# An antibody Fv against a carrier domain

The target is a carrier domain-containing protein from Sphingomonadaceae, of which the sequence here may be a single domain.

Target: MTREEVKRVFAEELESIAPEVDLSTVTDSTNIQEYFDLDSMDIYNLLAALHQRLDVDIPDKDASELLTVKTAVDYLLPALRT

Starting Fv: VH: DVQLQESGPGLVKPSQSLSLTCSVTGYSITRGLLWNWIRQFPGNKLEWMGYINVQGTTKYNPSLKNRVSITRDTSKNQFFLKLNSVTAEDTARYYCTRLFRKSDYWGQGTLVTVSA VL: DIVMTQSQKFMSTSVGDRVSITCKASQNIRNFVAWYQQKPGQSPKLLIYSASIRHTGVPDRFTGSGSGTDFTLTINNMKSEDLADYFCQQMNKGSVTFGAGTKLELK

Co-folded model of the target and the binder:
């Protein structure tokens, strides 16, 4: 998958978690947890959705890597190239 | 504590513009998520008018047909509503709000009457 | 454009009753529904978000249910302080629409 495809998948899954989310209105460095006031359940649901869609195991300890679009794509892209 | 307070003229003549100010205390509008205007008509119907976000991006209710604009002044911690070409049908109580899935903050609302 | 329909504008009830207020969305909105309570002279107040999750401080007698297009707010053991207008609300990428509201009145 390309960087743009991974970004699109991440955006789709995040926007399906919470109704206020519109990633077209934020930058890639915006902290989405703070910006959209996502709680721990929202984050775990996002991890589960990404695991199911991308077949990537994302340990709970790595959840902080998914708090911006930039760091999320940087985390996911290498895991998908294997 | 976060507080929102609406201010502006309570009477506006038809065809003129309605202008309101929301003054926010206890929280920076540059850190708030979606800063909204919502109006409530006689008979209690609520209508979302639009928002301005922390980056200054706006989104509007399409039913308002580009009559609405929302702006902000971050140095005063205020955001503003302008509604052009008003008619008597725009008579309502106008609220500024910070709406979020898990929390809400509302001003007390200000009544605006559109009458000759 | 998503329309939220509350088919009953008024409901007569008594203290101690179970009251159910319905809301129908014009398209599937998952669980992206909130319920608001508004008492006379006050701003609306959030009761339920994500269709079924009570906001902090909301009594257990308020329950939300439904998904997709059909949503219900239920008040068990109605109290006099629950007499108010009730609005359903949907949000989609920050855009908001409300139902027309349902007013609870005493018989």
């Amino acid at each position: 998958m390309t960087r743009e495809e991974v970004k699109r998948v991440f955006a789709e899954e995040l926007e399906s978690i919470a109704p206020e989310v519109d990633l077209s209105t934020v930058t890639d460095s915006t902290n989405i947890q703070e910006y959209f006031d996502l709680d721990s359940m929202d984050i775990y649901n996002l991890l589960a959705a990404l695991h199911q869609r991308l077949d990537v195991d994302i340990p709970d300890k790595d959840a902080s890597e998914l708090l911006t679009v930039k760091t999320a794509v940087d985390y996911l892209l290498p895991a998908l190239r294997t | 504590d976060v507080q929102l307070q609406e201010s502006g003229p309570g009477l506006v003549k038809p065809s003129q513009s309605l202008s309101l100010t929301c003054s926010v205390t206890g929280y920076s509008i540059t850190r708030g998520l979606l800063w909204n205007w919502i109006r409530q008509f006689p008979g209690n119907k609520l209508e979302w008018m639009g928002y301005i976000n922390v980056q200054g991006t706006t989104k509007y209710n399409p039913s308002l047909k580009n009559r609405v604009s929302i702006t902000r002044d971050t140095s005063k911690n205020q955001f503003f509503l302008k509604l052009n070409s008003v008619t008597a049908e725009d008579t309502a109580r106008y609220y500024c709000t910070r709406l979020f899935r898990k929390s809400d903050y509302w001003g007390q609302g200000t009544l605006v009457t559109v009458s000759a | 454009d998503i329309v939220m329909t509350q088919s009953q504008k008024f409901m007569s009830t008594s203290v101690g009753d179970r009251v159910s207020i319905t809301c129908k969305a014009s398209q599937n909105i998952r669980n992206f529904v909130a319920w608001y309570q508004q008492k006379p002279g006050q701003s609306p107040k959030l009761l339920i978000y994500s269709a079924s999750i009570r906001h902090t401080g909301v009594p257990d007698r308020f329950t939300g249910s439904g998904s997709g297009t059909d949503f219900t707010l239920t008040i068990n053991n109605m109290k006099s302080e629950d007499l108010a207008d009730y609005f359903c609300q949907q949000m989609n990428k920050g855009s908001v629409t409300f139902g027309a509201g349902t007013k609870l009145e005493l018989k």

Numbering runs sequentially along each chain, and binder residues are marked VH or VL. All structures and changes in binding come from computation, not experiment.

The site has two main stretches. One runs from a helix bearing Glu15, Ser16 and Ile17 into a loop containing Ala18, Pro19, Glu20 and Asp22. The other presents Tyr35 and Phe36, followed by the acidic Asp37, Asp39 and Asp42. The starting Fv is the first incumbent, the best design so far, from which each mutant is made and against which it is judged.

## VH L33Q/VL R30E

This mutant scores far below the incumbent. VH Leu33 lies against the target's Phe36, and VL Arg30 against Ser16. The mutant has no reliable modelled pose, so its contacts are unknown. Lost hydrophobic contact or added negative charge near an acidic site could be responsible.

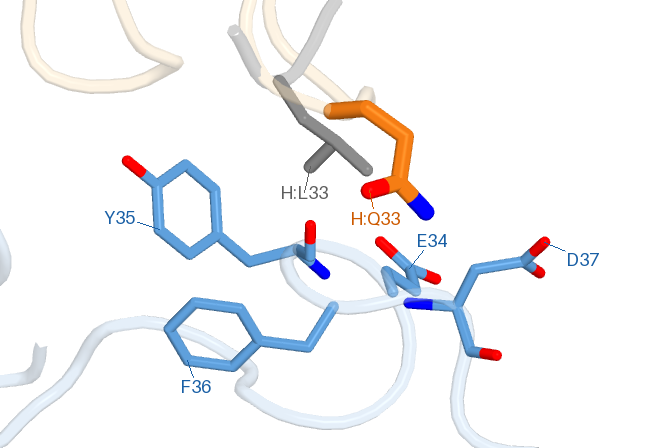
VH L33Q near Tyr35, Phe36 and Asp37, with the old side chain gray, the new one orange and target residues blue. Dashes in these pictures mark polar contacts in a single prediction; the text counts only contacts that most of the models share.

## VH F100K

The F100K mutant is predicted to bind better. In CDR-H3, Phe100 rests against the target's Glu20 and Asp37 without offering either a countercharge. Lysine keeps contact with Asp37 and forms a salt bridge to it. That pairing probably explains the gain, although VH Arg101 loses its bridge to Glu20 and VH Lys102 its bridge to Asp42. This mutant becomes the incumbent.

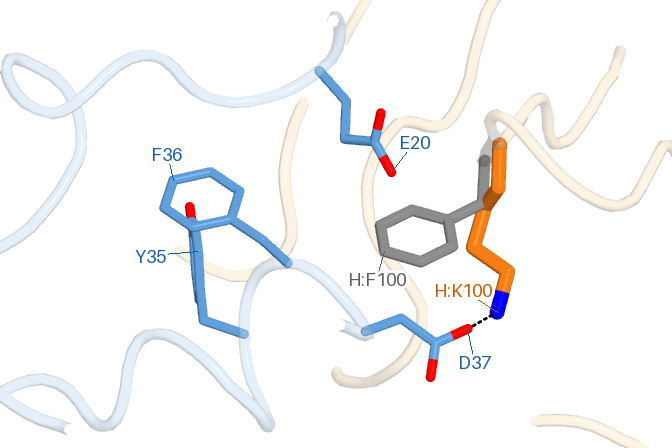
VH F100K with the target's Glu20, Phe36 and Asp37.

## VH N53H/VL F32Y

Together these mutations score far below the incumbent. VH Asn53 hydrogen-bonds to the target's Tyr35, while VL Phe32 covers Ser16 through Pro19. Both replacements are larger, but without a dependable pose the loss cannot be traced to either.

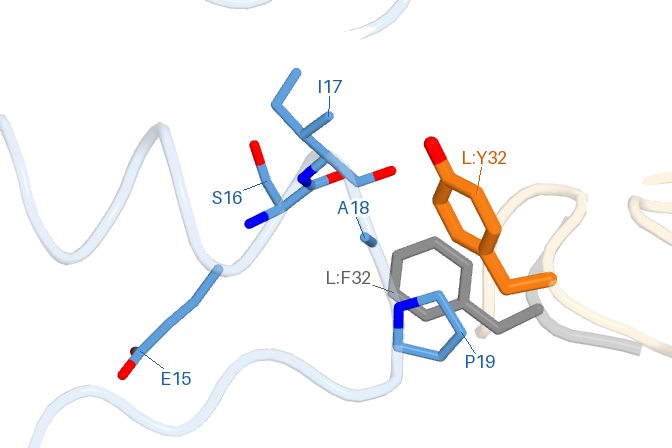
VL F32Y, laid onto the earlier design's pose, beside target residues Glu15 to Pro19.

## VH N53H/VL M91F

This pair is predicted to be harmful. VH His53 lies against the target's Tyr35 and hydrogen-bonds to its backbone. In CDR-L3, Phe91 touches Pro19 and Glu20 just as methionine does. The contacts offer no evident reason for the decline.

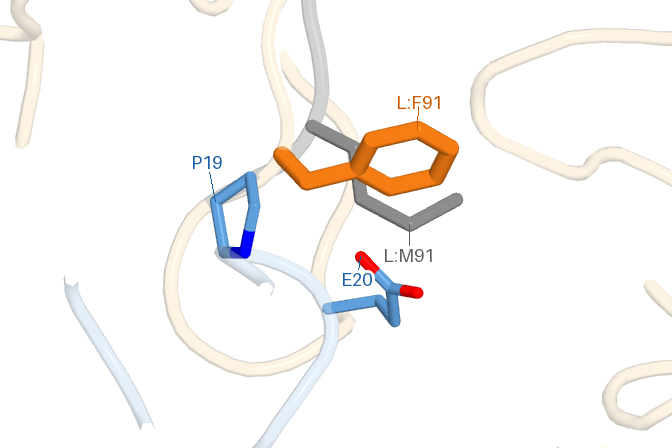
VL M91F with the target's Pro19 and Glu20.

## VH V54Y/VL M91V

The mutant scores far lower. A large ring replaces VH Val54 against the target's Tyr35, and a short, branched side chain replaces VL Met91 against Pro19 and Glu20. Crowding at one position or a gap at the other is plausible, but the pose is too uncertain to tell.

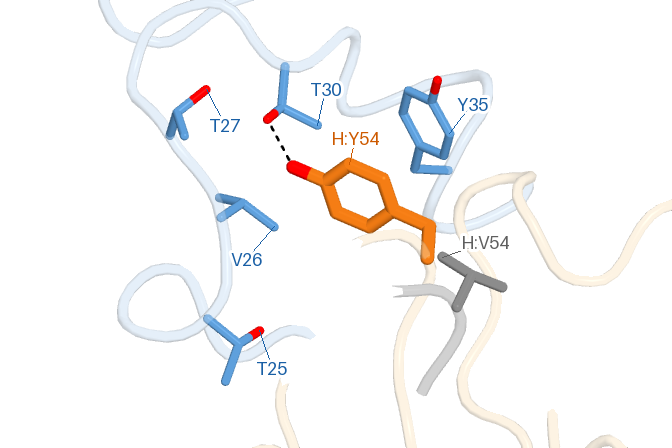
VH V54Y near the target's Thr25, Thr30 and Tyr35.

## VL F32Y

On its own, F32Y is predicted to bind worse. The added hydroxyl lets this CDR-L1 residue hydrogen-bond to the backbone of the target's Ser16. The ring still meets Ser16 and Pro19 but leaves Ile17 and Ala18. One hydrogen bond apparently does not repay the loss of broad, close contact.

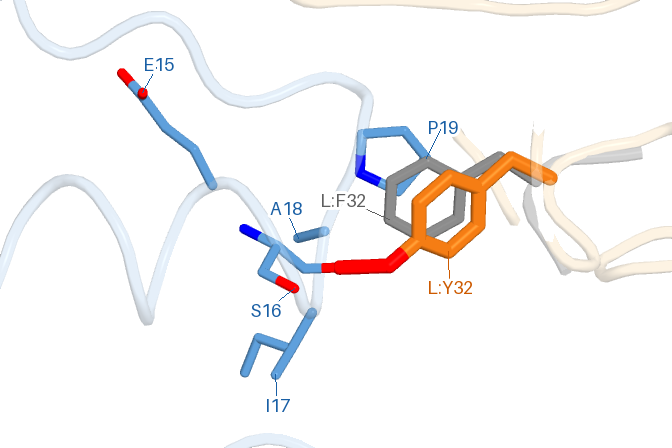
VL F32Y beside target residues Glu15 to Pro19.

## VH V54T/VL N92L

This combination is predicted to be very harmful. Threonine puts a hydroxyl where VH Val54 offers a methyl group near the target's Tyr35, and leucine removes the amide of VL Asn92, which only grazes Pro19. No convincing pose emerges, and the cause remains open.

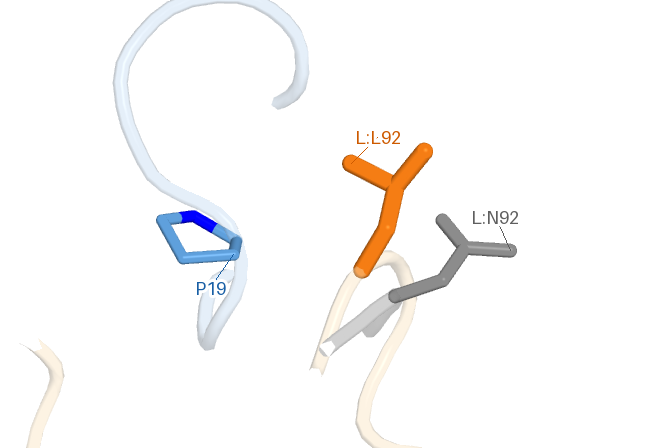
VL N92L, laid onto the earlier design's pose, near the target's Pro19.

## VH R101E/VL M91Q

The mutant falls far below the incumbent. VH Arg101 hydrogen-bonds to the backbone of the target's Ile17, lies on Pro19 and forms a salt bridge with Asp42. Glutamate gives up these contacts and brings negative charge close to Glu20 and Asp42. VL Gln91 keeps Pro19 but loses Glu20, and the bridge from VH Lys100 to Asp37 also disappears. Repulsion is a likely contributor, though the two mutations are not separated.

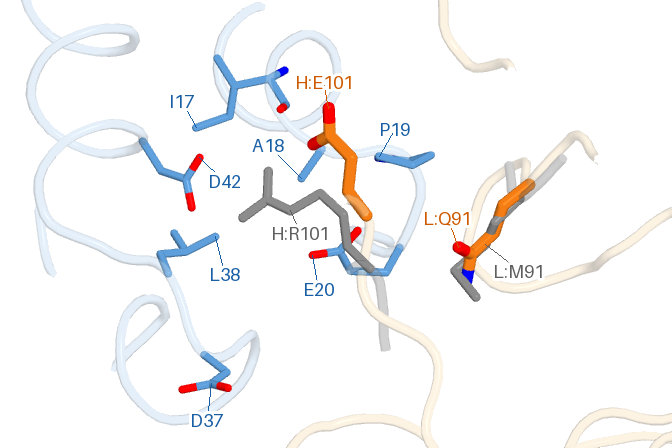
VH R101E/VL M91Q with the target's Pro19, Glu20, Asp37 and Asp42.

## VL F32I

Isoleucine here is predicted to bind worse. Like tyrosine, it reaches the target's Ser16 and Pro19 but misses Ile17 and Ala18. A new salt bridge from VH Arg98 to Asp37 does not make up the difference. Hydrophobicity alone seems insufficient, and the flat, unsubstituted phenyl ring appears to fit best.

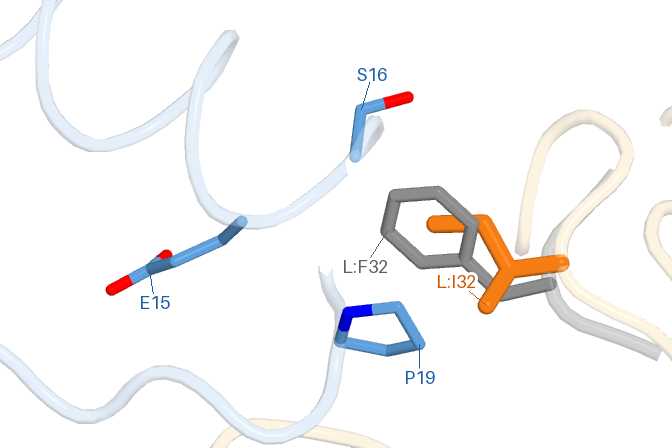
VL F32I, with the old binder laid onto the new pose, near the target's Glu15, Ser16 and Pro19.

## VH L33K/N53H

These mutations score above the incumbent. In CDR-H1, Lys33 trades leucine's contacts with the target's Glu20 and Phe36 for one with Asp37, placing positive charge by an acid, though without a salt bridge. In CDR-H2, His53 both lies against Tyr35 and hydrogen-bonds to its backbone.

The neighbors adjust too. VH Val54 leaves Tyr35, VH Thr57 hydrogen-bonds to it and touches Thr25, and VH Arg98 pairs with Asp37. The credit belongs to the pair, since neither mutation is tested alone. Both are carried forward with F100K in the new incumbent.

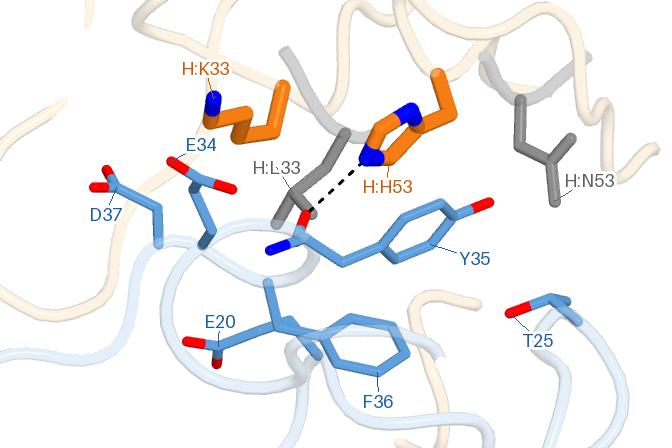
VH L33K/N53H with the target's Glu20, Tyr35, Phe36 and Asp37.

## VL M91F

As a single mutation, M91F is predicted to be harmful. The ring retains the target's Pro19 and Glu20, but VH Lys33 loses Asp37 and VH Thr57 loses Thr25. A rigid ring may seat the Fv less well than flexible methionine. This could also account for the earlier N53H/M91F result.

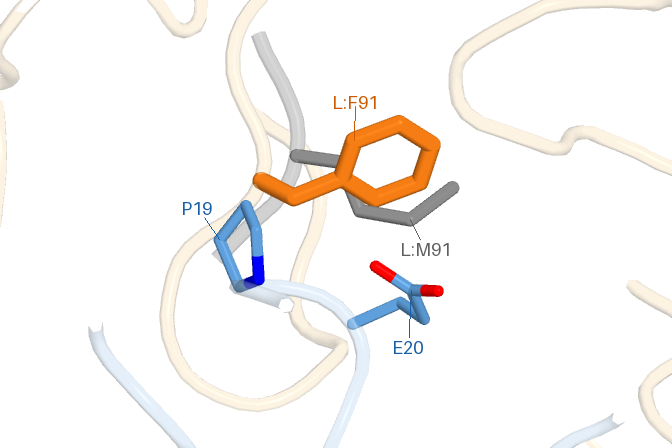
VL M91F beside the target's Pro19 and Glu20.

## VH R31K/VL M91F

This mutant scores below the incumbent. At VH position 31, arginine and lysine alike only brush the target's Asp37. VL Phe91 again meets Pro19 and Glu20, while VH Thr57 loses Thr25 and VL Phe32 loses Ala18. The conservative exchange does not rescue M91F.

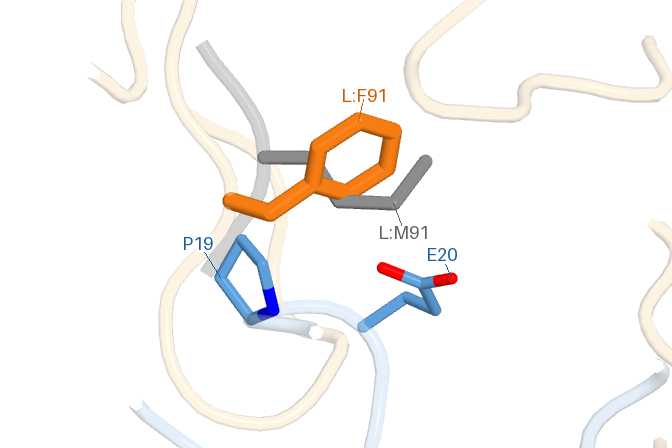
The VL M91F mutation of this pair, with the target's Pro19 and Glu20.

## VH H53F

H53F is predicted to bind far worse. Phenylalanine contacts the target's Tyr35 and Phe36 but cannot make histidine's hydrogen bond to the Tyr35 backbone. VH Gln55 also loses Tyr35, and VH Arg98 its bridge to Asp37. Since asparagine and histidine both hydrogen-bond here, a polar group probably matters more than extra aromatic contact.

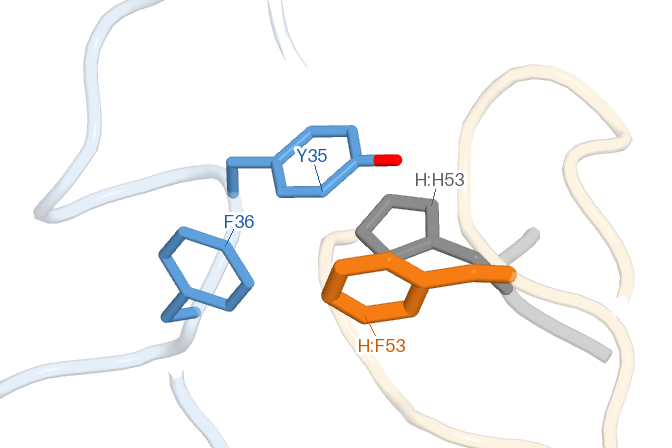
VH H53F with the target's Tyr35 and Phe36.

## VH W35L/VL M91F

The pair scores below the incumbent. Neither tryptophan nor leucine at VH position 35 makes lasting contact with the target, so any effect there is presumably indirect. VL Phe91 now touches only Pro19, and VH Lys100 loses its hydrogen bond to the Asp37 backbone. M91F alone may be enough to explain the decline.

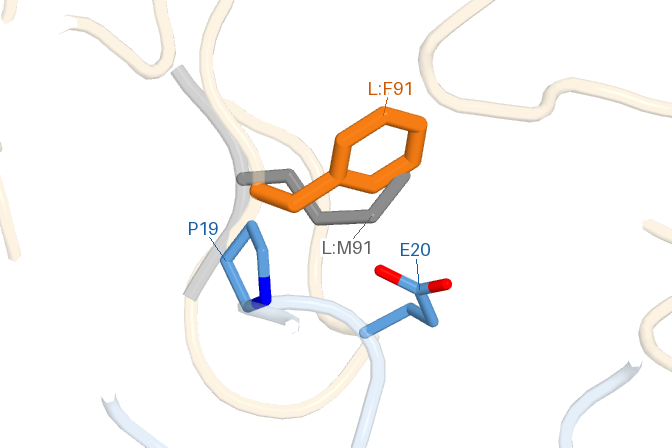
The VL M91F mutation of this pair, near the target's Pro19 and Glu20.

## VL R30K

R30K is predicted to be harmless, scoring about level with the incumbent. Arginine rests on the target's Ser16, whereas lysine hydrogen-bonds to it and keeps the positive charge. Either seems to serve, and the incumbent stands.

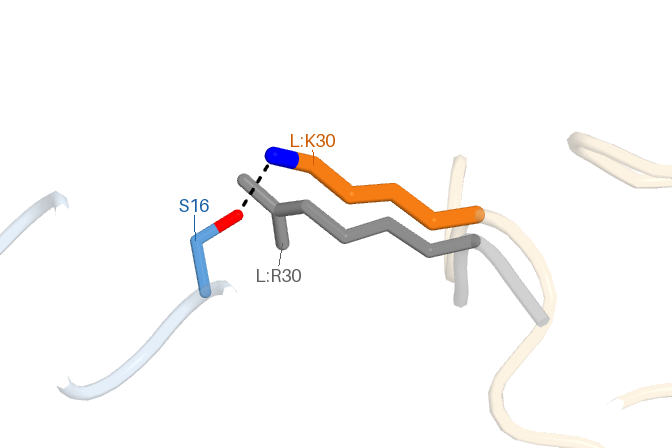
VL R30K with the target's Ser16.

## What the target wants

The best design overall is VH L33K/N53H/F100K with VL unchanged. It is predicted to bind far better than the starting Fv, and its interface is modelled with moderate confidence.

Final Fv: VH: DVQLQESGPGLVKPSQSLSLTCSVTGYSITRGKLWNWIRQFPGNKLEWMGYIHVQGTTKYNPSLKNRVSITRDTSKNQFFLKLNSVTAEDTARYYCTRLKRKSDYWGQGTLVTVSA VL: DIVMTQSQKFMSTSVGDRVSITCKASQNIRNFVAWYQQKPGQSPKLLIYSASIRHTGVPDRFTGSGSGTDFTLTINNMKSEDLADYFCQQMNKGSVTFGAGTKLELK

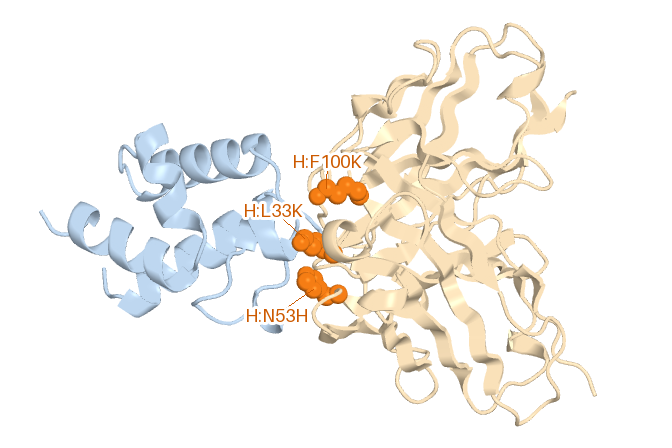
The final complex, with the target pale blue, the binder pale orange and side chains that differ from the start as orange spheres.

The predictions favor positive charge facing the target's acids. In CDR-H3, Arg98 pairs with Asp37, Lys100 with Glu20 and Asp37, Arg101 with Glu20 and Asp42, and Lys102 with Asp39. VH Lys59 and VL Lys93 extend the pattern to Asp22 and Glu15.

At the target's Tyr35, they favor a hydrogen-bonding side chain at VH position 53, with histidine doing well alongside VH Lys33. Around Pro19, they favor phenylalanine at VL 32 and methionine at VL 91, next to backbone hydrogen bonds from VL Lys93 and Gly94. VL 30 accepts arginine or lysine.

The predictions argue against phenylalanine at VH 53 or VL 91, and against tyrosine or isoleucine at VL 32. Acidic substitutions facing this site also look unwise, though the evidence comes only from double mutants.